Target, an acylphosphatase from Planctomycetota: MEKTALKVIFSGRVQGVGFRYNVLSLAGGYRISGYVRNLRDGTVELFAQGDESETEAFINAVCRRMDRYIQDQYRTIVPVEPAIKDFRIKY

Starting binder, a nanobody (VHH): QVQLVESGGGLVQAGGSLRLSCAASGSISSFNFVGWYRQAPGKQRELVAAITNEGDIYYADSVKGRFTLSRDNAKNTVYLQMNSLKPEDTAVYYCNVALGGEYWGQGTQVTVSS

Predicted complex (target, then binder):
């Protein structure tokens, strides 16, 4: 199975609405690792890695759960980070 | 497999208090996320309060200052103390842990009469 890593930047009303906590809640249902954090510019960064289908399904689930808050998103394929083994909120 | 049982709901007059409990079959201290959601009729389920294993706590703006989330690791239970209840708090309340992702229990009904 190919491992894929994606970074997604979410913009909109994405901070102060429980975004990161909803992402953490969803992550437990997928075989992925990574992090979610608030950025100083008001956006939310999500880094997720795992099997390609799992990673895409997880990100799509985040988009569905948080749809009313997301104005735009920008997805980038990035290198896998083997040292990251769990999923957490990063500060 | 973790099982979650919500309890403590009921009918209460506006201004009243209730304490919700969530009993888990697994150790709650091992979850990255434990939280309470609510869903009113015709509305989307919303996150109300959450705590992480790092100790970070989130409250929705609509409940800040009125609701308090706590956990008792010895009893493997999460509590939501709800004070100064308003009719707008009427909903089914669900607890959730990171393991479930999209898993939801039966919930506990809270009804606040005016």
């Amino acid at each position: 199975m190919e491992k894929t890593a994606l970074k997604v930047i979410f913009s909109g009303r994405v901070q102060g609405v429980g975004f990161r906590y909803n992402v953490l809640s969803l992550a437990g249902g997928y075989r992925i690792s990574g992090y979610v954090r608030n950025l100083r510019d008001g956006t939310v960064e999500l880094f997720a890695q795992g099997d390609e289908s799992e990673t895409e399904a997880f990100i799509n689930a985040v988009c569905r759960r948080m749809d009313r808050y997301i104005q735009d998103q920008y997805r980038t394929i990035v290198p896998v980070e083997p040292a990251i083994k769990d999923f957490r909120i990063k500060y | 497999q973790v099982q979650l049982v919500e309890s403590g709901g009921g009918l209460v007059q506006a201004g009243g208090s209730l304490r919700l409990s969530c009993a888990a079959s697994g150790s709650i201290s091992s979850f990255n996320f434990v939280g309470w959601y609510r869903q009113a009729p015709g509305k989307q389920r919303e996150l109300v309060a959450a705590i992480t294993n790092e100790g970070d706590i989130y409250y929705a703006d609509s409940v800040k200052g009125r609701f308090t989330l706590s956990r008792d690791n010895a009893k493997n239970t999460v509590y939501l103390q709800m004070n100064s209840l308003k009719p707008e708090d009427t909903a089914v309340y669900y607890c959730n842990v990171a393991l479930g992702g999209e898993y939801w229990g039966q919930g506990t009904q809270v009804t606040v009469s005016s």

The site centres on a target helix bearing Tyr21, Asn22, Leu24 and Ser25, which offers both greasy surface and hydrogen-bond partners. The target's Arg64, Arg65, Arg88 and Tyr91 lie around it. The nanobody meets this surface with its three binding loops (CDR1, CDR2 and CDR3) and part of its framework.

All structures here are computer models, and the effects on binding are predicted from them rather than measured. Numbering is sequential along each chain and follows no antibody scheme. Every substitution is made in the binder, on the best design so far, called the incumbent.

## Mutant 1

Problem: In CDR3, Leu99 grazes target Gly28 and Gly29, while Gly100 has no lasting contact. How would p.Leu99Ser/p.Gly100Ala change engagement with the target?

Solution: It greatly weakens predicted engagement, and no reliable binding pose emerges. Such sparse contacts do not explain the loss; either substitution may alter the loop's shape.

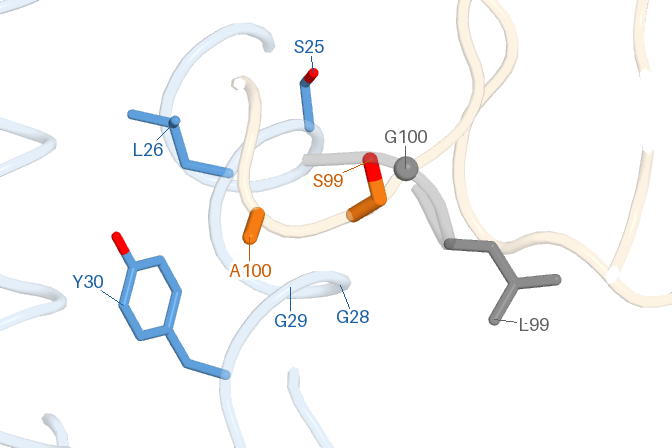
The p.Leu99Ser/p.Gly100Ala mutant is overlaid on the earlier pose near target Gly28 and Gly29, with old side chains gray, new ones orange and target residues blue. Dashes in these pictures mark polar contacts in a single prediction; the text goes by what most predictions agree on, which may be fewer bonds.

## Mutant 2

Problem: Asn32 in CDR1 rests against target Leu24. Does p.Asn32Leu improve or worsen binding?

Solution: It worsens predicted binding sharply, leaving the binder's placement uncertain. Pairing two leucines is chemically reasonable, and the contacts offer no explanation for the failure in this background.

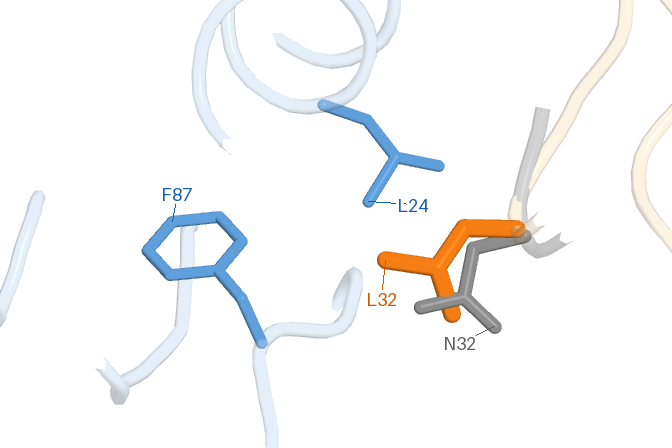
The p.Asn32Leu mutant is overlaid on the earlier pose beside target Leu24 and Phe87.

## Mutant 3

Problem: Asn96 in CDR3 hydrogen-bonds to target Ser25. Does p.Asn96Ser strengthen or weaken the complex?

Solution: It weakens the modelled complex greatly, and no dependable pose remains. Serine is polar too, but may be too short to reach the same partner.

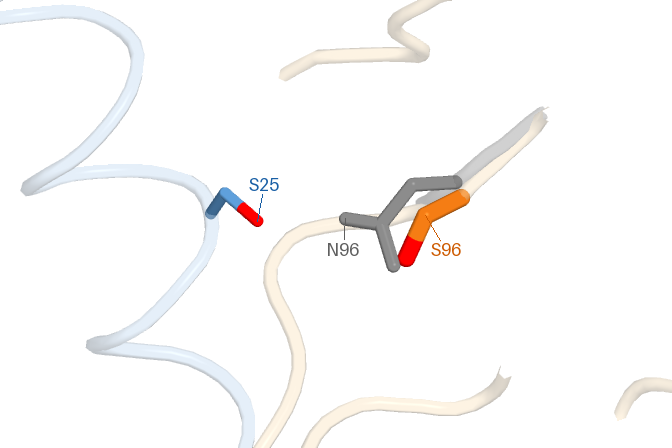
The p.Asn96Ser mutant is superimposed on the earlier pose beside target Ser25.

## Mutant 4

Problem: Tyr58 in CDR2 lies against target Val17, Gly18 and Tyr21. Is binding gained or reduced with p.Tyr58Ser?

Solution: Predicted binding is much reduced, with no convincing pose. A small hydroxyl side chain probably cannot replace a ring that covers both the helix and the loop before it.

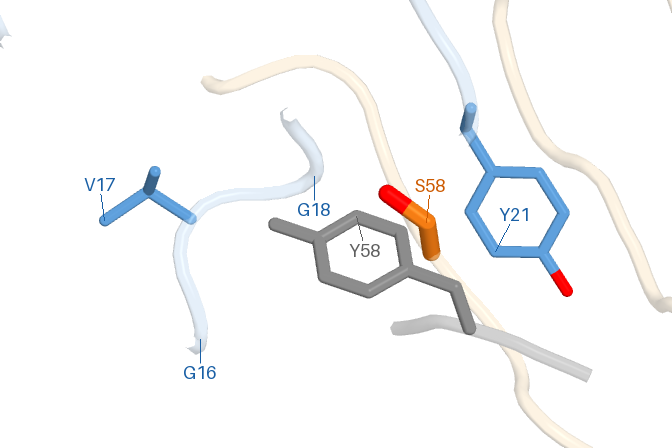
The p.Tyr58Ser substitution appears with target Val17, Gly18 and Tyr21.

## Mutant 5

Problem: Glu102 in CDR3 forms a salt bridge with target Arg64. Can p.Glu102Thr be regarded as beneficial for engagement?

Solution: Yes, it is predicted to be beneficial, and this mutant becomes the incumbent. Thr102 sits against target Gly29, while the binder's framework Tyr37 gains packing and a hydrogen bond with target Ser25. Glycine leaves the helix backbone accessible, and a compact, neutral residue may fit there well enough to outweigh the lost salt bridge.

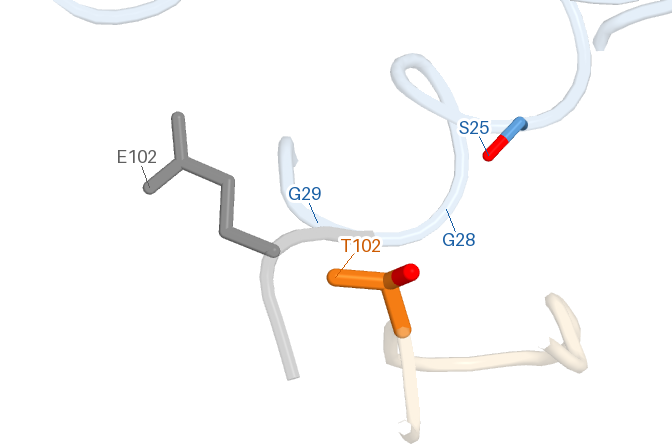
The p.Glu102Thr substitution appears near target Ser25, Gly28 and Gly29, with the old binder overlaid on the new pose.

## Mutant 6

Problem: The binder's Asn32 touches target Leu24, and Glu54 in CDR2 makes a salt bridge with target Arg88. Is p.Asn32Leu/p.Glu54Asp a poorer binder than the incumbent?

Solution: No, it is predicted to be a better one, and both substitutions are kept. Leu32 still meets target Leu24. Asp54 gives up the salt bridge and only brushes target Ile89, and binder Tyr37 loses its packing against target Ser25.

These contacts do not readily explain the gain. Since p.Asn32Leu fares badly alone in mutant 2, its effect seems to depend on the binder's Asp54, Thr102 or both.

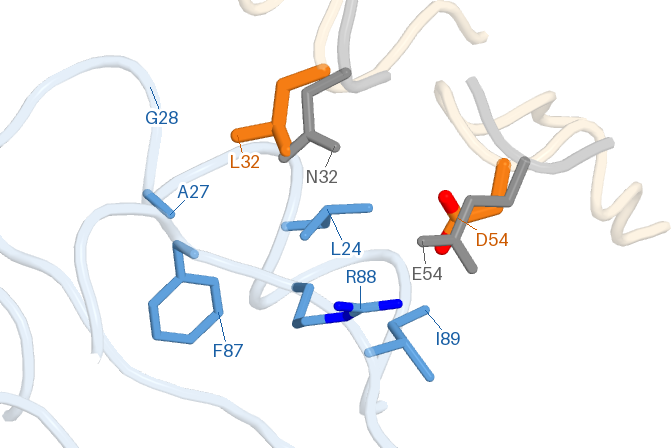
The p.Asn32Leu/p.Glu54Asp pair appears with target Leu24, Phe87, Arg88 and Ile89.

## Mutant 7

Problem: Phe33 in CDR1 covers target Tyr21, Leu24 and Ser25, and binder Tyr58 meets target Val17, Gly18 and Tyr21. How would p.Phe33Tyr/p.Tyr58His change engagement?

Solution: It weakens predicted engagement severely. Tyr33 keeps the same partners, but His58 loses target Val17. In the framework, Tyr37 loses its hydrogen bond to target Ser25, and Leu47 parts from target Tyr21 and Asn22. More polar rings may shift how the binder sits, though neither substitution can be blamed separately.

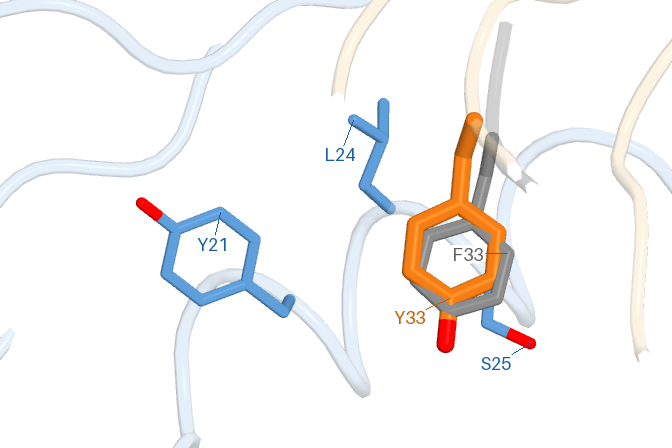
The p.Phe33Tyr substitution appears with target Tyr21, Leu24 and Ser25.

## Mutant 8

Problem: The binder's Asn96 still hydrogen-bonds to target Ser25. Can you tell whether p.Asn96Met improves or worsens binding?

Solution: It makes computed binding far worse, with no trustworthy pose. Methionine is longer and lacks the amide. Together with the serine result, this suggests that the position needs both polarity and a suitable reach.

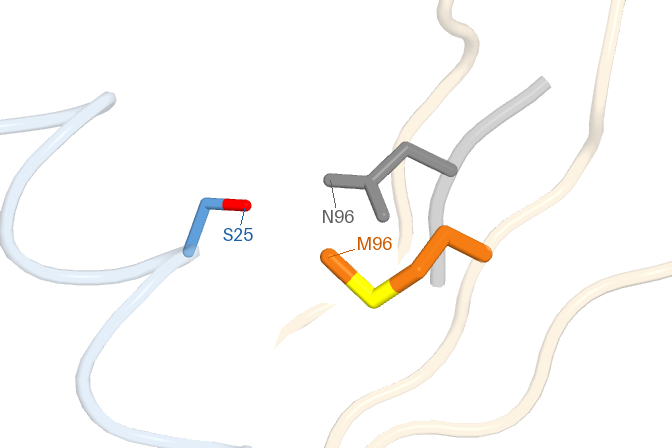
The p.Asn96Met substitution is shown beside target Ser25.

## Mutant 9

Problem: Thr52 in CDR2 nestles against target Tyr21 and Leu24. Does p.Thr52Val strengthen or weaken the complex?

Solution: It strengthens the modelled complex and is carried forward. Val52 keeps both partners, and binder Leu32 gains contact with target Ala27. Valine preserves threonine's branched shape while replacing a hydroxyl with a methyl, which probably suits this hydrophobic patch better.

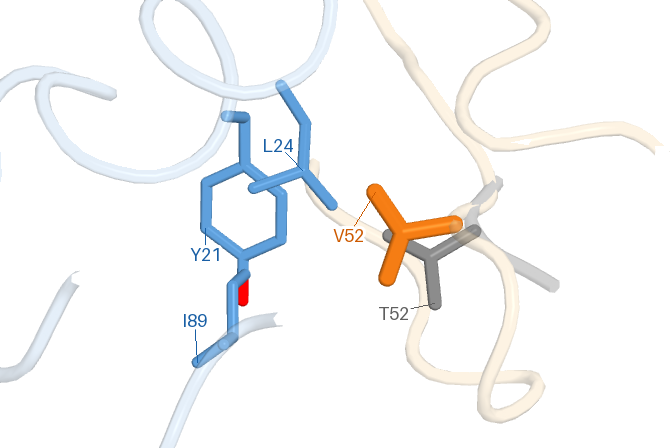
The p.Thr52Val substitution is shown among target Tyr21, Leu24 and Ile89.

## Mutant 10

Problem: The ring of binder Phe33 lies across target Tyr21, Leu24 and Ser25. Is binding gained or reduced with p.Phe33Glu?

Solution: Predicted binding is greatly reduced, and the binder cannot be placed reliably. Glutamate likely sacrifices aromatic packing and brings a charge to a surface where shedding water is costly.

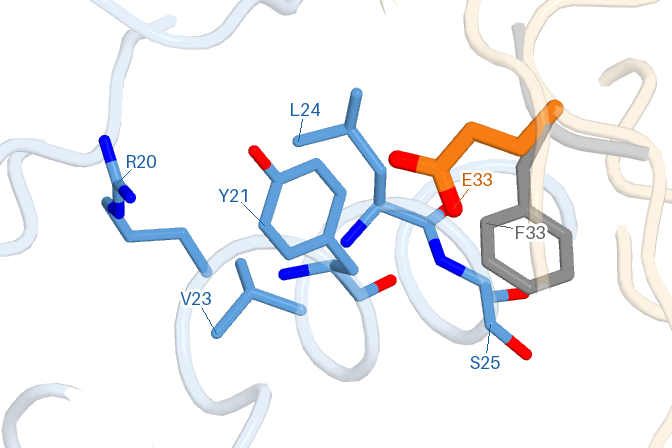
The p.Phe33Glu mutant is overlaid on the earlier pose near target Tyr21, Leu24 and Ser25.

## Mutant 11

Problem: Asp56 in CDR2 hydrogen-bonds to target Tyr21 and Tyr91 and also leans on the former. Binder Thr102 now hydrogen-bonds to the target backbone at Ser25 and Gly29. Can p.Asp56Asn/p.Thr102Glu be regarded as beneficial?

Solution: No, it is predicted to be highly detrimental. Asn56 retains only the bond to target Tyr91. Glu102 trades the backbone bonds for a hydrogen bond to target Ser25 and a salt bridge with target Arg65, while binder Gln44 reaches target Arg68. The new contacts apparently fail to repay the losses. Mutant 5 casts suspicion on Glu102, but the share due to Asn56 is unknown.

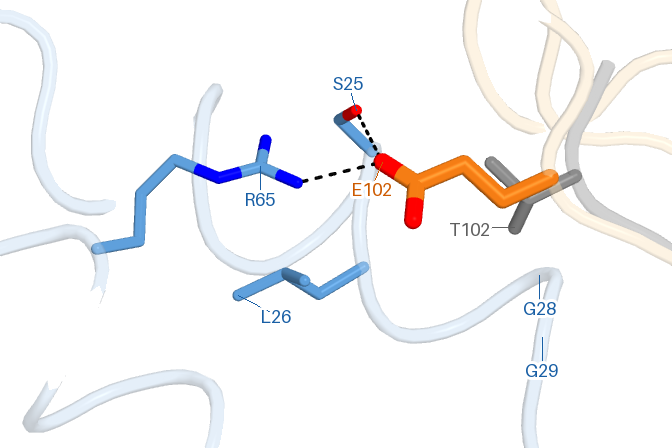
The p.Thr102Glu substitution appears with target Ser25, Gly29 and Arg65.

## Mutant 12

Problem: Binder Leu32 fits against target Leu24, Ala27 and Phe87. Is p.Leu32Arg a poorer binder than the incumbent?

Solution: Yes, it is predicted to be far poorer. Arg32 leaves those partners for packing and a salt bridge with target Asp86. Binder Asp56 loses its packing against target Tyr21, and binder Thr102 touches target Gly29 instead of hydrogen-bonding to it. A charge pair seems a poor exchange for the hydrophobic cluster.

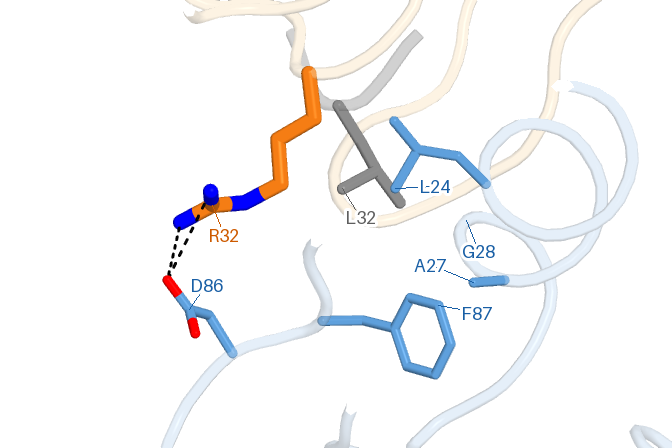
The p.Leu32Arg substitution is shown with target Leu24, Ala27, Asp86 and Phe87.

## Mutant 13

Problem: In the incumbent, Asp54 now hydrogen-bonds to target Tyr91. How would p.Asp54Glu change engagement?

Solution: It weakens predicted engagement. Glu54 loses that bond and merely skims target Arg88 and Ile89. Binder Leu32 also loses target Ala27, and binder Asp56 its hydrogen bond to target Tyr21. The charge is unchanged, so aspartate's shorter reach is the likely advantage in this background.

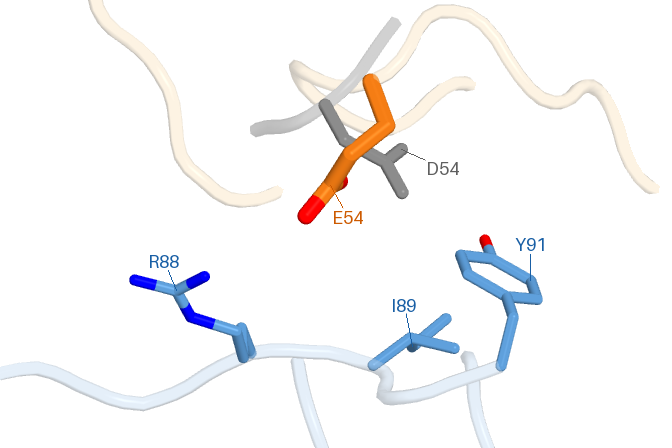
The p.Asp54Glu substitution appears with target Arg88, Ile89 and Tyr91.

## Mutant 14

Problem: Binder Tyr58 contacts target Gly18 and Tyr21, and Ala98 in CDR3 sits against target Ser25. Does p.Tyr58Thr/p.Ala98Ile improve or worsen binding?

Solution: It worsens predicted binding greatly and yields no credible pose. Removing the ring may be enough, as in mutant 4, although isoleucine could also crowd the helix.

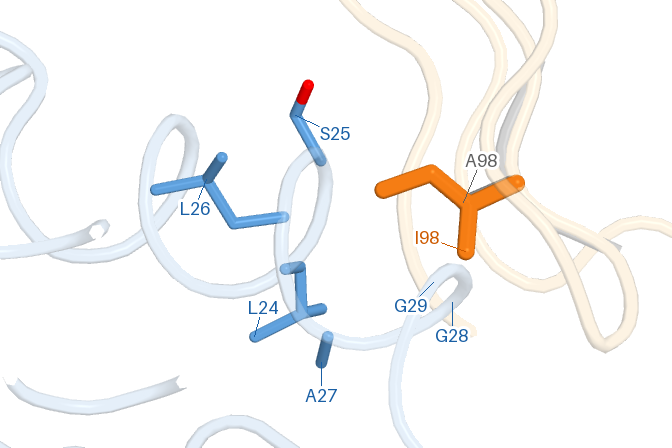
The p.Ala98Ile substitution is overlaid on the earlier pose along target Leu24 to Gly29.

## Mutant 15

Problem: Binder Val52 touches target Tyr21 and Leu24. Does p.Val52Met strengthen or weaken the complex?

Solution: It weakens the modelled complex severely, leaving the pose in doubt. Hydrophobicity alone seems insufficient: a space that accepts threonine and prefers valine may not hold a long, flexible chain.

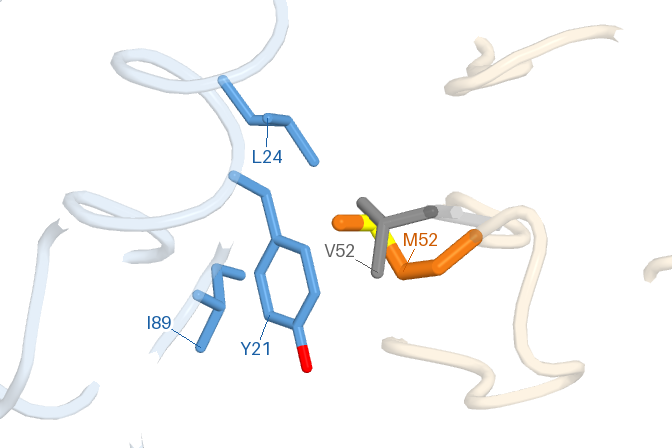
The p.Val52Met substitution is shown among target Tyr21, Leu24 and Ile89.

## Mutant 16

Problem: Binder Phe33 still spans target Tyr21, Leu24 and Ser25. Is binding gained or reduced with p.Phe33Asn?

Solution: Computed binding is much reduced, without a dependable pose. Neutral asparagine fails as glutamate does, which points to the loss of the nonpolar ring as a shared cause.

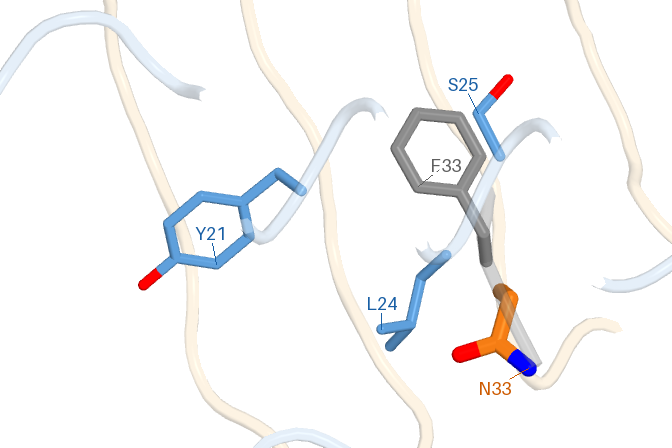
The p.Phe33Asn mutant is superimposed on the earlier pose near target Tyr21, Leu24 and Ser25.

## Mutant 17

Problem: Binder Val52 meets target Tyr21 and Leu24, while Gly101 in CDR3 shares a backbone-to-backbone hydrogen bond with target Gly28. Can p.Val52Thr/p.Gly101Arg be regarded as beneficial?

Solution: No, it is predicted to be strongly detrimental. Both positions keep their contacts, but binder Ala98 loses its packing against target Ser25. Threonine presumably gives back the gain of mutant 9, and arginine may strain a loop suited to glycine, though its effect is not isolated.

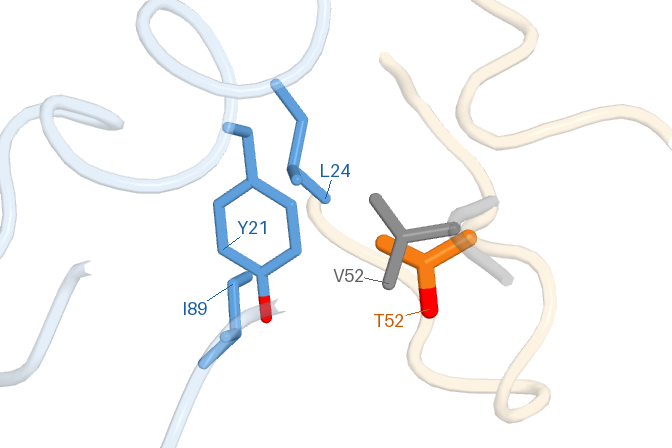
The p.Val52Thr substitution appears with target Tyr21, Leu24 and Ile89.

## Mutant 18

Problem: Binder Leu32 lies against target Leu24, Ala27 and Phe87, and binder Ala98 against target Ser25. Is p.Leu32Trp/p.Ala98Tyr a poorer binder than the incumbent?

Solution: Yes, it is expected to be far poorer, and no reliable pose is found. Either large ring might hold the binder away from the helix.

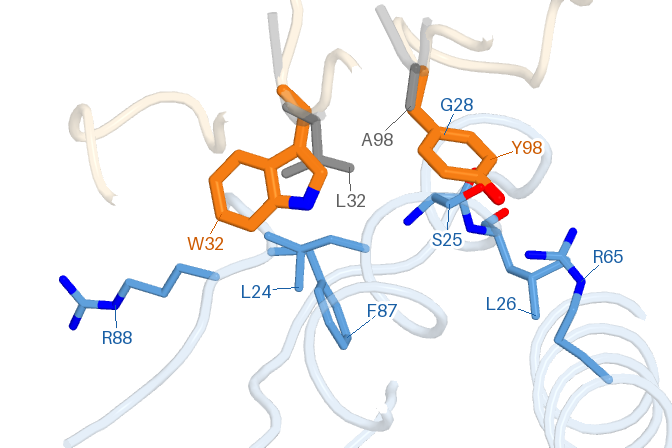
The p.Leu32Trp/p.Ala98Tyr mutant is overlaid on the earlier pose near target Leu24, Ser25 and Phe87.

## What the predictions favor

The best design is mutant 9, which carries p.Asn32Leu/p.Thr52Val/p.Glu54Asp/p.Glu102Thr. It is predicted to bind far better than the start, through a confidently modelled interface.

Its sequence: QVQLVESGGGLVQAGGSLRLSCAASGSISSFLFVGWYRQAPGKQRELVAAIVNDGDIYYADSVKGRFTLSRDNAKNTVYLQMNSLKPEDTAVYYCNVALGGTYWGQGTQVTVSS

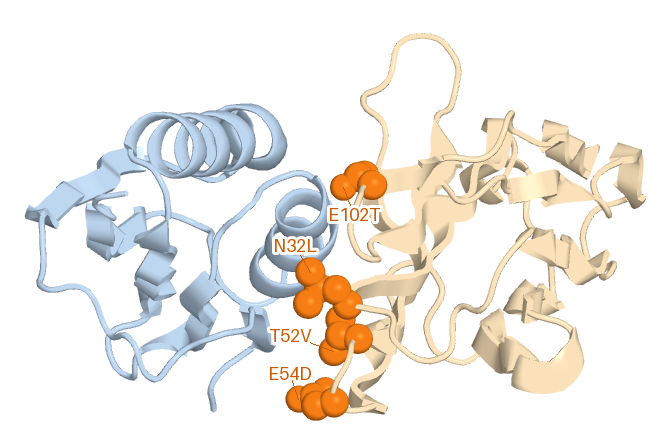
The whole final complex shows the target in pale blue and the binder in pale orange, with side chains that differ from the start as orange spheres.

The predictions favor a closely fitted, largely nonpolar cover over target Tyr21 and Leu24. The binder supplies it through the rings of Phe33 and Tyr58, a short branched Val52 and framework Leu47. Its Leu32 extends the cover to target Ala27 and Phe87, although that leucine succeeds only alongside other substitutions.

Around this core, they favor polar groups of suitable length. The binder's Asn96 hydrogen-bonds to target Ser25, and its Tyr37 to target Asn22, Ser25 and Arg65. In CDR2, Asn53 reaches the backbone of target Phe87, while the short acids Asp54 and Asp56 bond to target Tyr91. The small CDR3 residues Ala98, Gly101 and Thr102 lie close along the helix.

The predictions argue against removing or polarizing the central rings, lengthening binder position 52 or 54, and giving up close packing for a salt bridge. Bulk at binder positions 98 and 101 is also suspect, though it is tested only in paired substitutions.